# Single changes in a minibinder against a Hyphomicrobiales protein

The target is a nucleotidyltransferase domain-containing protein from Hyphomicrobiales.

Target sequence: MTLELADRQLEDVVSKRAAARLRAFRRDAERLLPGRVTEVVLFGSRARGEARRDSDYDVAVFVEGLEESWPTTRVLVEASYPHLVKGYYISPVALPSDFIARKEAALAYAIAREGIKVP

Starting binder sequence: DDLEELYRFAEDSRSRIVARRFMRAIARLKRKVRRSRSGDSRPDLVRSLRDMIFRFLDDVARRELPEDTFWYIRKLFLRIVVRVIREAERRAQ

Computed backbone of the complex, before any changes:
Amino acid sequence: MTLELADRQLEDVVSKRAAARLRAFRRDAERLLPGRVTEVVLFGSRARGEARRDSDYDVAVFVEGLEESWPTTRVLVEASYPHLVKGYYISPVALPSDFIARKEAALAYAIAREGIKVP
Amino acid sequence: DDLEELYRFAEDSRSRIVARRFMRAIARLKRKVRRSRSGDSRPDLVRSLRDMIFRFLDDVARRELPEDTFWYIRKLFLRIVVRVIREAERRAQ
Repeated sequence: MTLELADRQLEDVVSKRAAARLRAFRRDAERLLPGRVTEVVLFGSRARGEARRDSDYDVAVFVEGLEESWPTTRVLVEASYPHLVKGYYISPVALPSDFIARKEAALAYAIAREGIKVP
Repeated sequence: DDLEELYRFAEDSRSRIVARRFMRAIARLKRKVRRSRSGDSRPDLVRSLRDMIFRFLDDVARRELPEDTFWYIRKLFLRIVVRVIREAERRAQ
């Protein structure tokens, strides 16, 4: 994780209500993947401060021991549904804990550059 | 528009198949939302929409697309689902 990722707060780029939902989503992820969530990061247009009202909340969930992303991402997408119904469009993706360090996809660079931790 | 964005990823036959399945899934979802005015309970509707969404996403996952591409397809699908739901809510006012 870069130093830039550690320096900004959720409330710098999203409303208090959105920040509360992102924190609740992190708690749900931790409950559904006990002991395996190593970090949760907001990225994309919301993290860049470029979001429109209807923009997604792009959320990377870094997972220890992740073999395939989709089975775990599927669980996270299902957990996002209560927020979706309330108008908070959380778009999660499960990634290996070393995903950014691997530098194998454009997504890794986007998260490293613009990510904001979800505490 | 979202359709043009989807077809930009349809550079090969596998991507075109995904685009067609995407459009079929959206059409089914639109029909389900329209029919919900006929008395489905909200928990039943939410469950049914979730099932339809996951049926599509599980099918796309089996196509073994690059993770970036799959993530983008999921994001685009979600965005369209949200627009469909919001349009239905506006009509009910």

All structures and outcomes here are computed, not measured: each complex is predicted and then scored at its binding interface.

## Arg50→Leu

Changing Arg50 to leucine, in binder helix 3, ranks far lower than the starting design. The arginine forms a salt bridge with target Glu78 and lies against target Tyr81. Leucine offers a nonpolar surface but no charge, and the mutant cannot be placed reliably on the target. Losing the ion pair is a plausible cause.

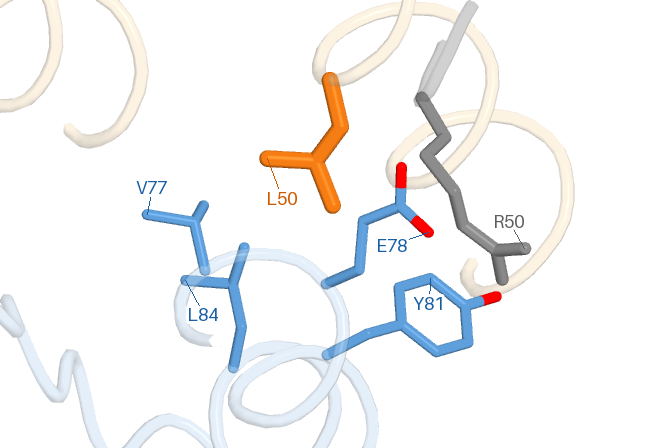
Arg50→Leu, with the old side chain gray, the new one orange, and target Val77, Glu78, Tyr81 and Leu84 blue. In every panel, a dashed line is a polar contact in that particular model; the text goes by what most predictions agree on, which may be fewer bonds.

## Lys75→Ile

In binder helix 4, Lys75→Ile is predicted to weaken binding greatly. The lysine makes salt bridges with target Asp56 and Asp58, whereas the mutant's binding position is uncertain. Isoleucine probably leaves this acidic patch without a compensating charge.

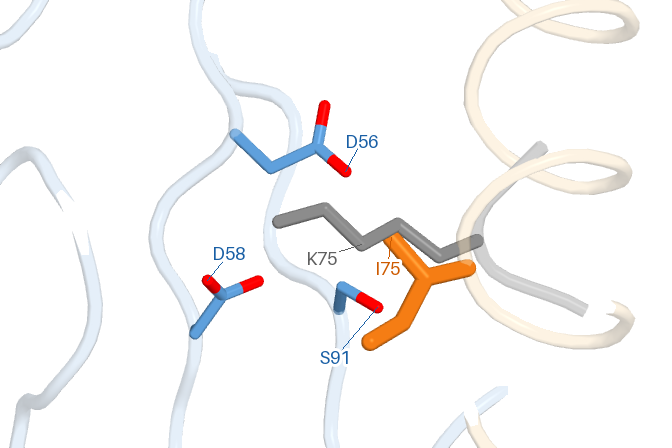
Lys75→Ile, overlaid on the earlier design's pose, with target Asp56, Asp58 and Ser91.

## Arg42→Leu

Predicted binding is essentially unchanged by Arg42→Leu in helix 3, so the change is not kept. Both side chains only graze target Val85, suggesting that this position is too peripheral for added hydrophobicity to matter.

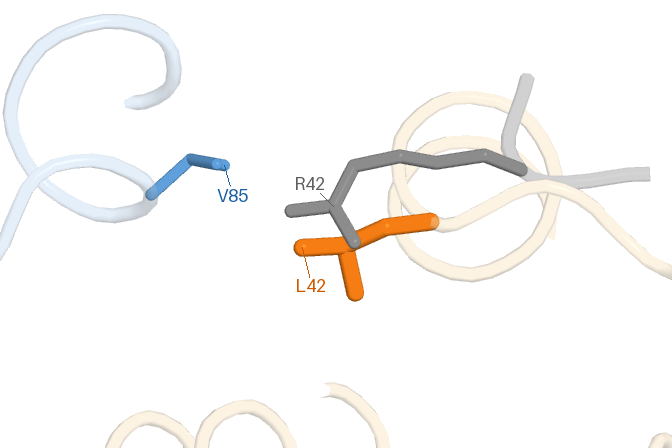
Arg42→Leu beside target Val85.

## Asp68→Ala

The helix 4 mutant Asp68→Ala ranks about level with the start, which remains the running best. The aspartate brushes target Ala105, Ala106 and Leu107, while alanine makes no lasting contact. Elsewhere, binder Val46 comes to rest against target Val85, with no evident net benefit.

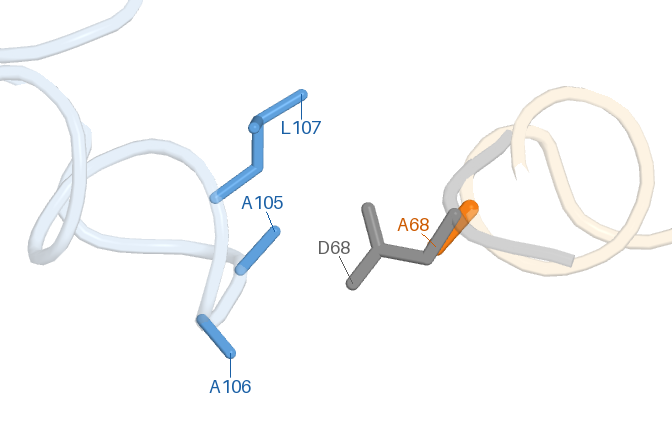
Asp68→Ala with target Ala105, Ala106 and Leu107.

## Arg50→Glu

Reversing a helix 3 charge with Arg50→Glu is expected to hurt binding severely. No dependable model of the complex emerges. In the original arrangement, glutamate would face target Glu78, so repulsion probably replaces the salt bridge.

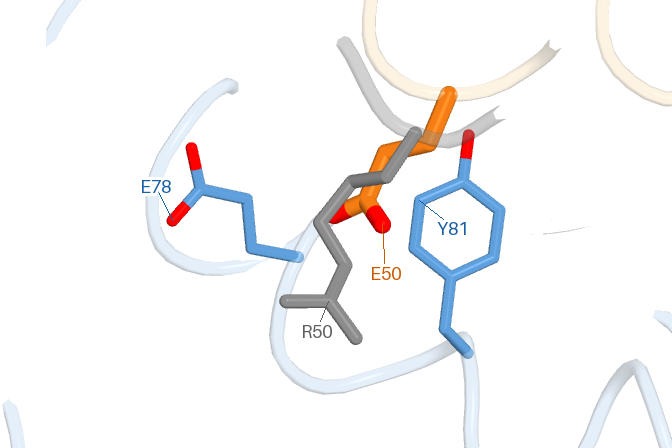
Arg50→Glu near target Glu78 and Tyr81.

## Arg74→Asp

Binder Arg74→Asp, in helix 4, ranks lower than the starting design. The long arginine side chain lies against target Trp70. Aspartate is short and negative, probably a poorer partner for an aromatic ring, though the mutant's placement is too uncertain to show new contacts.

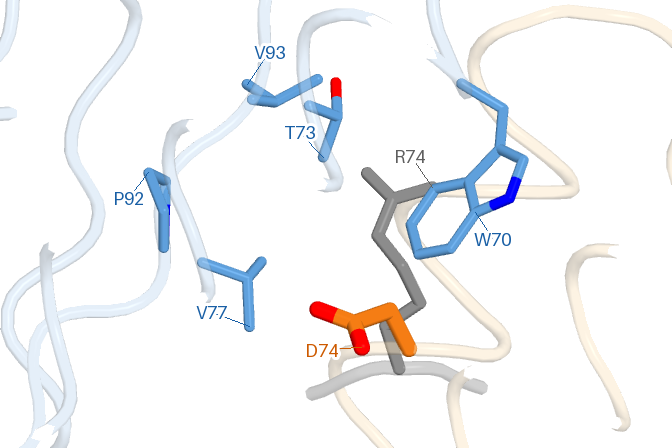
Binder Arg74→Asp with target Trp70, Thr73, Val77, Pro92 and Val93.

## Val46→Leu

Val46→Leu, in helix 3, is predicted to strengthen binding, and this mutant becomes the running best. Valine only just reaches target Tyr81. Leucine sits against target Val85, and the position gains a backbone hydrogen bond with target Tyr81. The longer nonpolar side chain appears to span a gap that valine leaves open. Leu46 is carried forward.

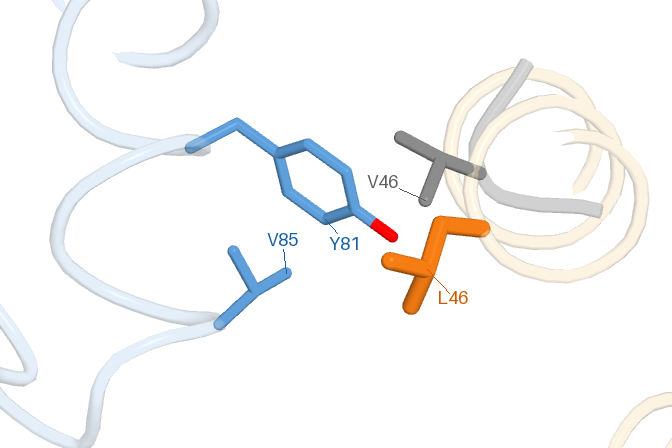
Val46→Leu beside target Tyr81 and Val85.

## Asp58→Trp

With binder Asp58→Trp in helix 3, the design ranks far worse than the running best. The aspartate hydrogen-bonds to target Trp70 and forms a salt bridge with target Arg74. The mutant has no well-defined bound position, perhaps because tryptophan both removes the carboxylate and crowds its former partners.

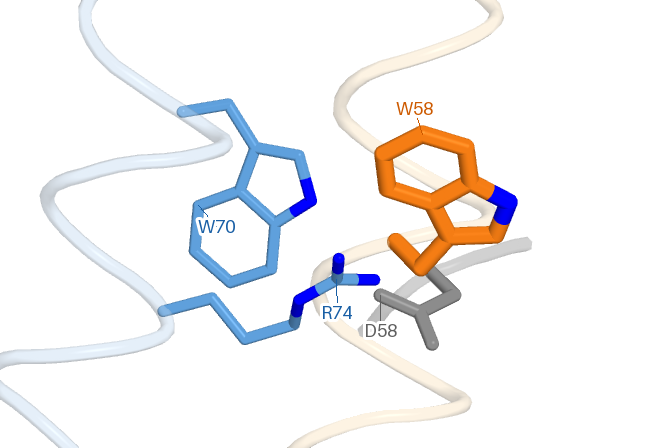
Binder Asp58→Trp with target Trp70 and Arg74.

## Arg50→Met

Predicted binding is reduced by Arg50→Met in helix 3. Methionine keeps the contact with target Tyr81 but loses the salt bridge to target Glu78. The backbone hydrogen bond at binder Leu46 also disappears, as does a salt bridge between binder Arg83 and target Asp54. Taken with the leucine and glutamate mutants, this suggests that a long, flexible chain does part of arginine's job and positive charge does the rest.

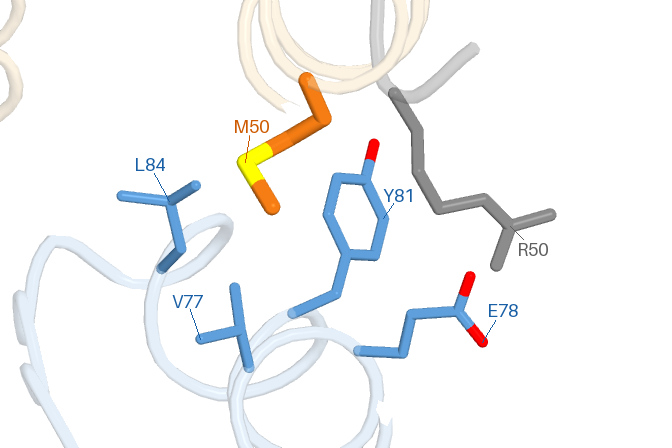
Arg50→Met with target Val77, Glu78, Tyr81 and Leu84.

## Val82→Ala

Val82→Ala, in helix 4, ranks far higher and joins Leu46 in the running best. Valine contacts target Leu84 and Tyr89, and alanine retains only Leu84. However, binder Ile53 now meets target Tyr81, and binder Trp71 exchanges target Phe43 for Ser91 and Pro92. The smaller side chain may let both helices settle more snugly, so that the benefit arises away from the changed residue.

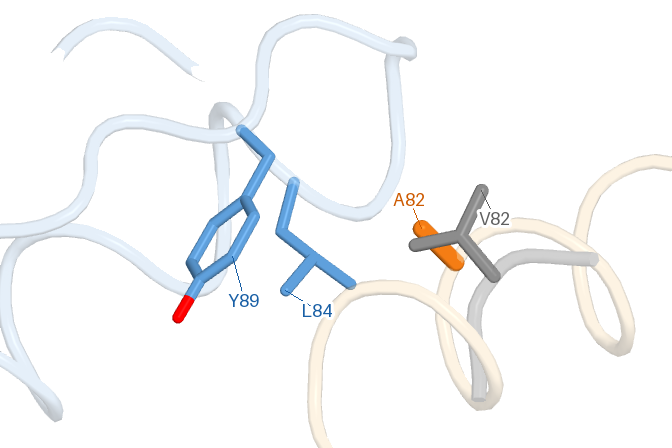
Val82→Ala beside target Leu84 and Tyr89.

## Ile85→Arg

Binder Ile85→Arg, in helix 4, is predicted to weaken binding sharply. The isoleucine makes a hydrophobic contact with target Val85, and with arginine the docking becomes unreliable. A long, charged group probably suits this nonpolar spot poorly.

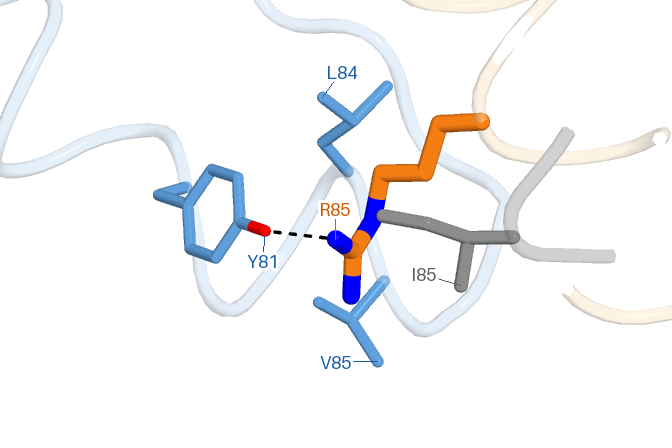
Binder Ile85→Arg with target Tyr81, Leu84 and Val85.

## Arg74→Gln

The binder change Arg74→Gln, in helix 4, ranks worse than the running best. Here arginine rests on target Trp70 and has a backbone hydrogen bond with target Tyr89; glutamine instead bonds to the backbone of target Pro92. Binder Glu67 loses its hydrogen bond to target Ser69, and binder Trp71 returns from target Ser91 and Pro92 to Phe43. As with aspartate, a shorter side chain lacking positive charge seems unable to replace arginine against Trp70.

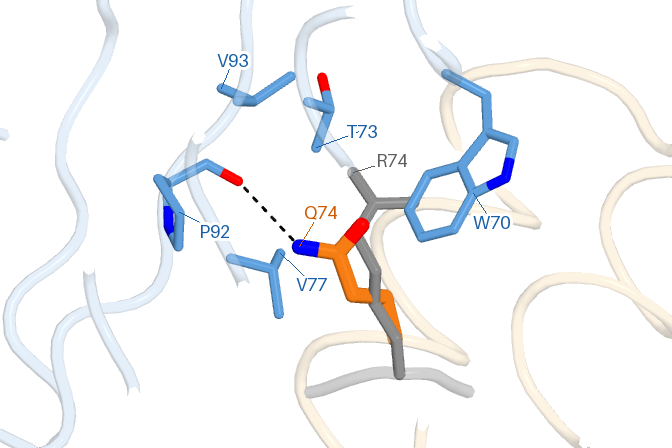
Binder Arg74→Gln with target Trp70, Thr73, Val77, Pro92 and Val93.

## Leu57→Gly

Leu57→Gly, in helix 3, greatly reduces predicted binding. Leucine helps cover target Trp70, and without it the binder finds no convincing position. Glycine removes that hydrophobic surface and also tends to destabilize helices; either effect could contribute.

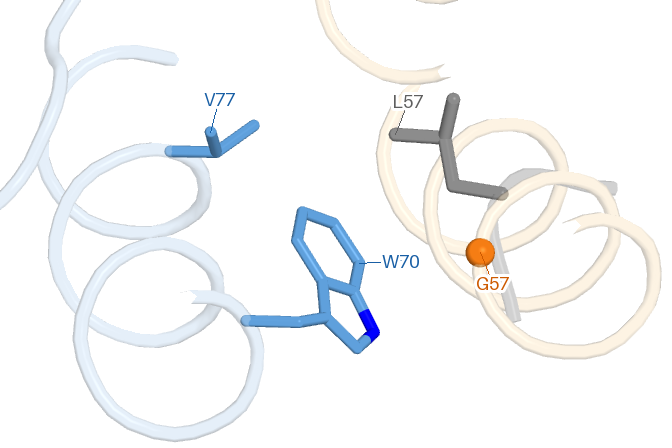
Leu57→Gly, overlaid on the earlier design's pose, with target Trp70 and Val77.

## Phe54→Tyr

Adding a hydroxyl through Phe54→Tyr, in helix 3, ranks much lower. Phenylalanine lies across target Arg74, Val77 and Glu78. Tyrosine keeps the Val77 and Glu78 contacts and hydrogen-bonds to the Val77 backbone. Among other shifts, binder Arg50 loses its salt bridge to target Glu78 and binder Leu78 leaves target Tyr89. Accommodating the hydroxyl apparently costs more than its hydrogen bond returns.

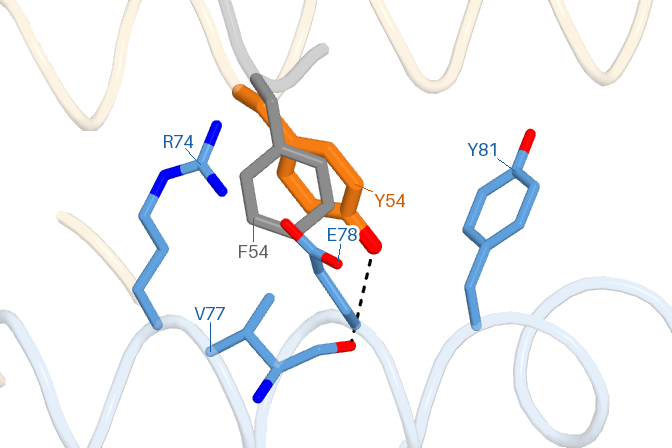
Phe54→Tyr with target Arg74, Val77, Glu78 and Tyr81.

## Arg42→Gln

Arg42→Gln, in helix 3, leaves the ranking about the same and is not carried forward. Arginine sits near the like charge of target Lys86, while glutamine has no persistent target contact. Any repulsion seems minor, in keeping with the neutral leucine result here.

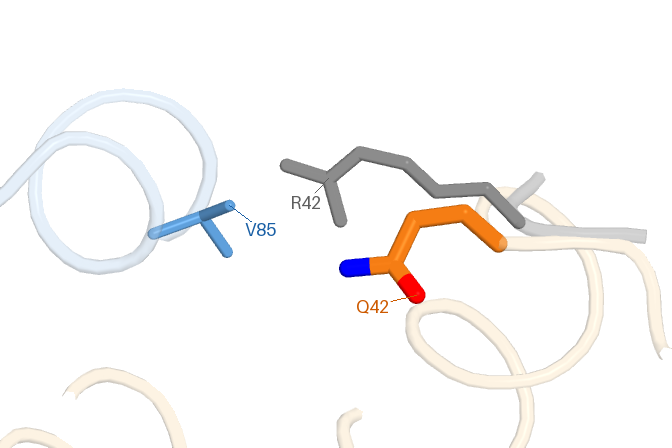
Arg42→Gln near target Val85.

## Leu78→His

Binder Leu78→His, in helix 4, is expected to hurt binding greatly. Leucine nestles against target Leu84 and Tyr89, whereas histidine contacts target Val77. Binder Trp71 also shifts, leaving target Pro92 and meeting Phe43 and Leu107. The polar ring probably fits leucine's hydrophobic site poorly.

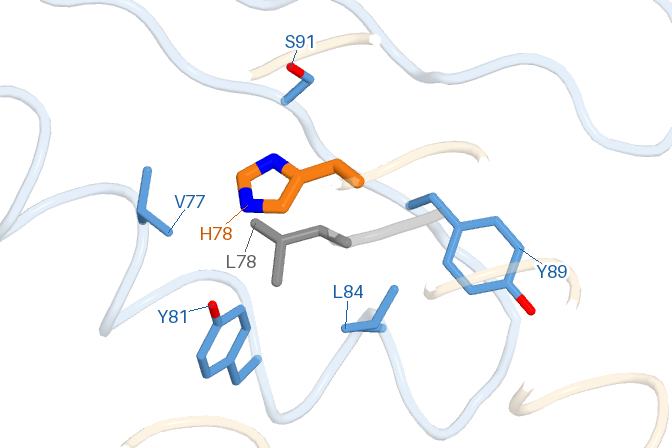
Binder Leu78→His with target Val77, Tyr81, Leu84, Tyr89 and Ser91.

## Val46→Leu with Val82→Ala

The best design overall carries Val46→Leu and Val82→Ala. It ranks far higher than the start, and its interface is predicted with confidence.

Final binder sequence: DDLEELYRFAEDSRSRIVARRFMRAIARLKRKVRRSRSGDSRPDLLRSLRDMIFRFLDDVARRELPEDTFWYIRKLFLRIVARVIREAERRAQ

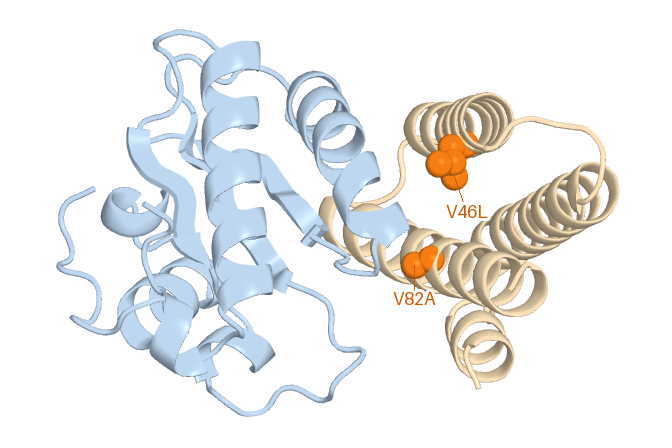
The final complex, with the target pale blue, the binder pale orange, and the Val46→Leu and Val82→Ala side chains as orange spheres.

## What the target wants from a binder

The predictions favor closely fitted nonpolar side chains on binder helices 3 and 4, facing the target's helical surface from Trp70 to Val85. On the binder, this means phenylalanine at 54, leucine at 46, 57 and 78, isoleucine at 85 and a small alanine at 82. Size preferences are local: position 46 benefits from more reach than valine offers, and position 82 from less bulk.

They also favor complementary charges around this surface: binder Arg50 for target Glu78, binder Asp58 for target Arg74, and binder Lys75 for target Asp56 and Asp58. At binder position 74, arginine is the preferred partner for target Trp70. Binder positions 42 and 68 tolerate the changes tried but gain nothing from them.

The predictions argue against removing or reversing the interface charges, placing polar groups at binder positions 54, 78 or 85, and putting glycine at 57. Even a new hydrogen bond can accompany a worse ranking when neighbouring contacts are lost.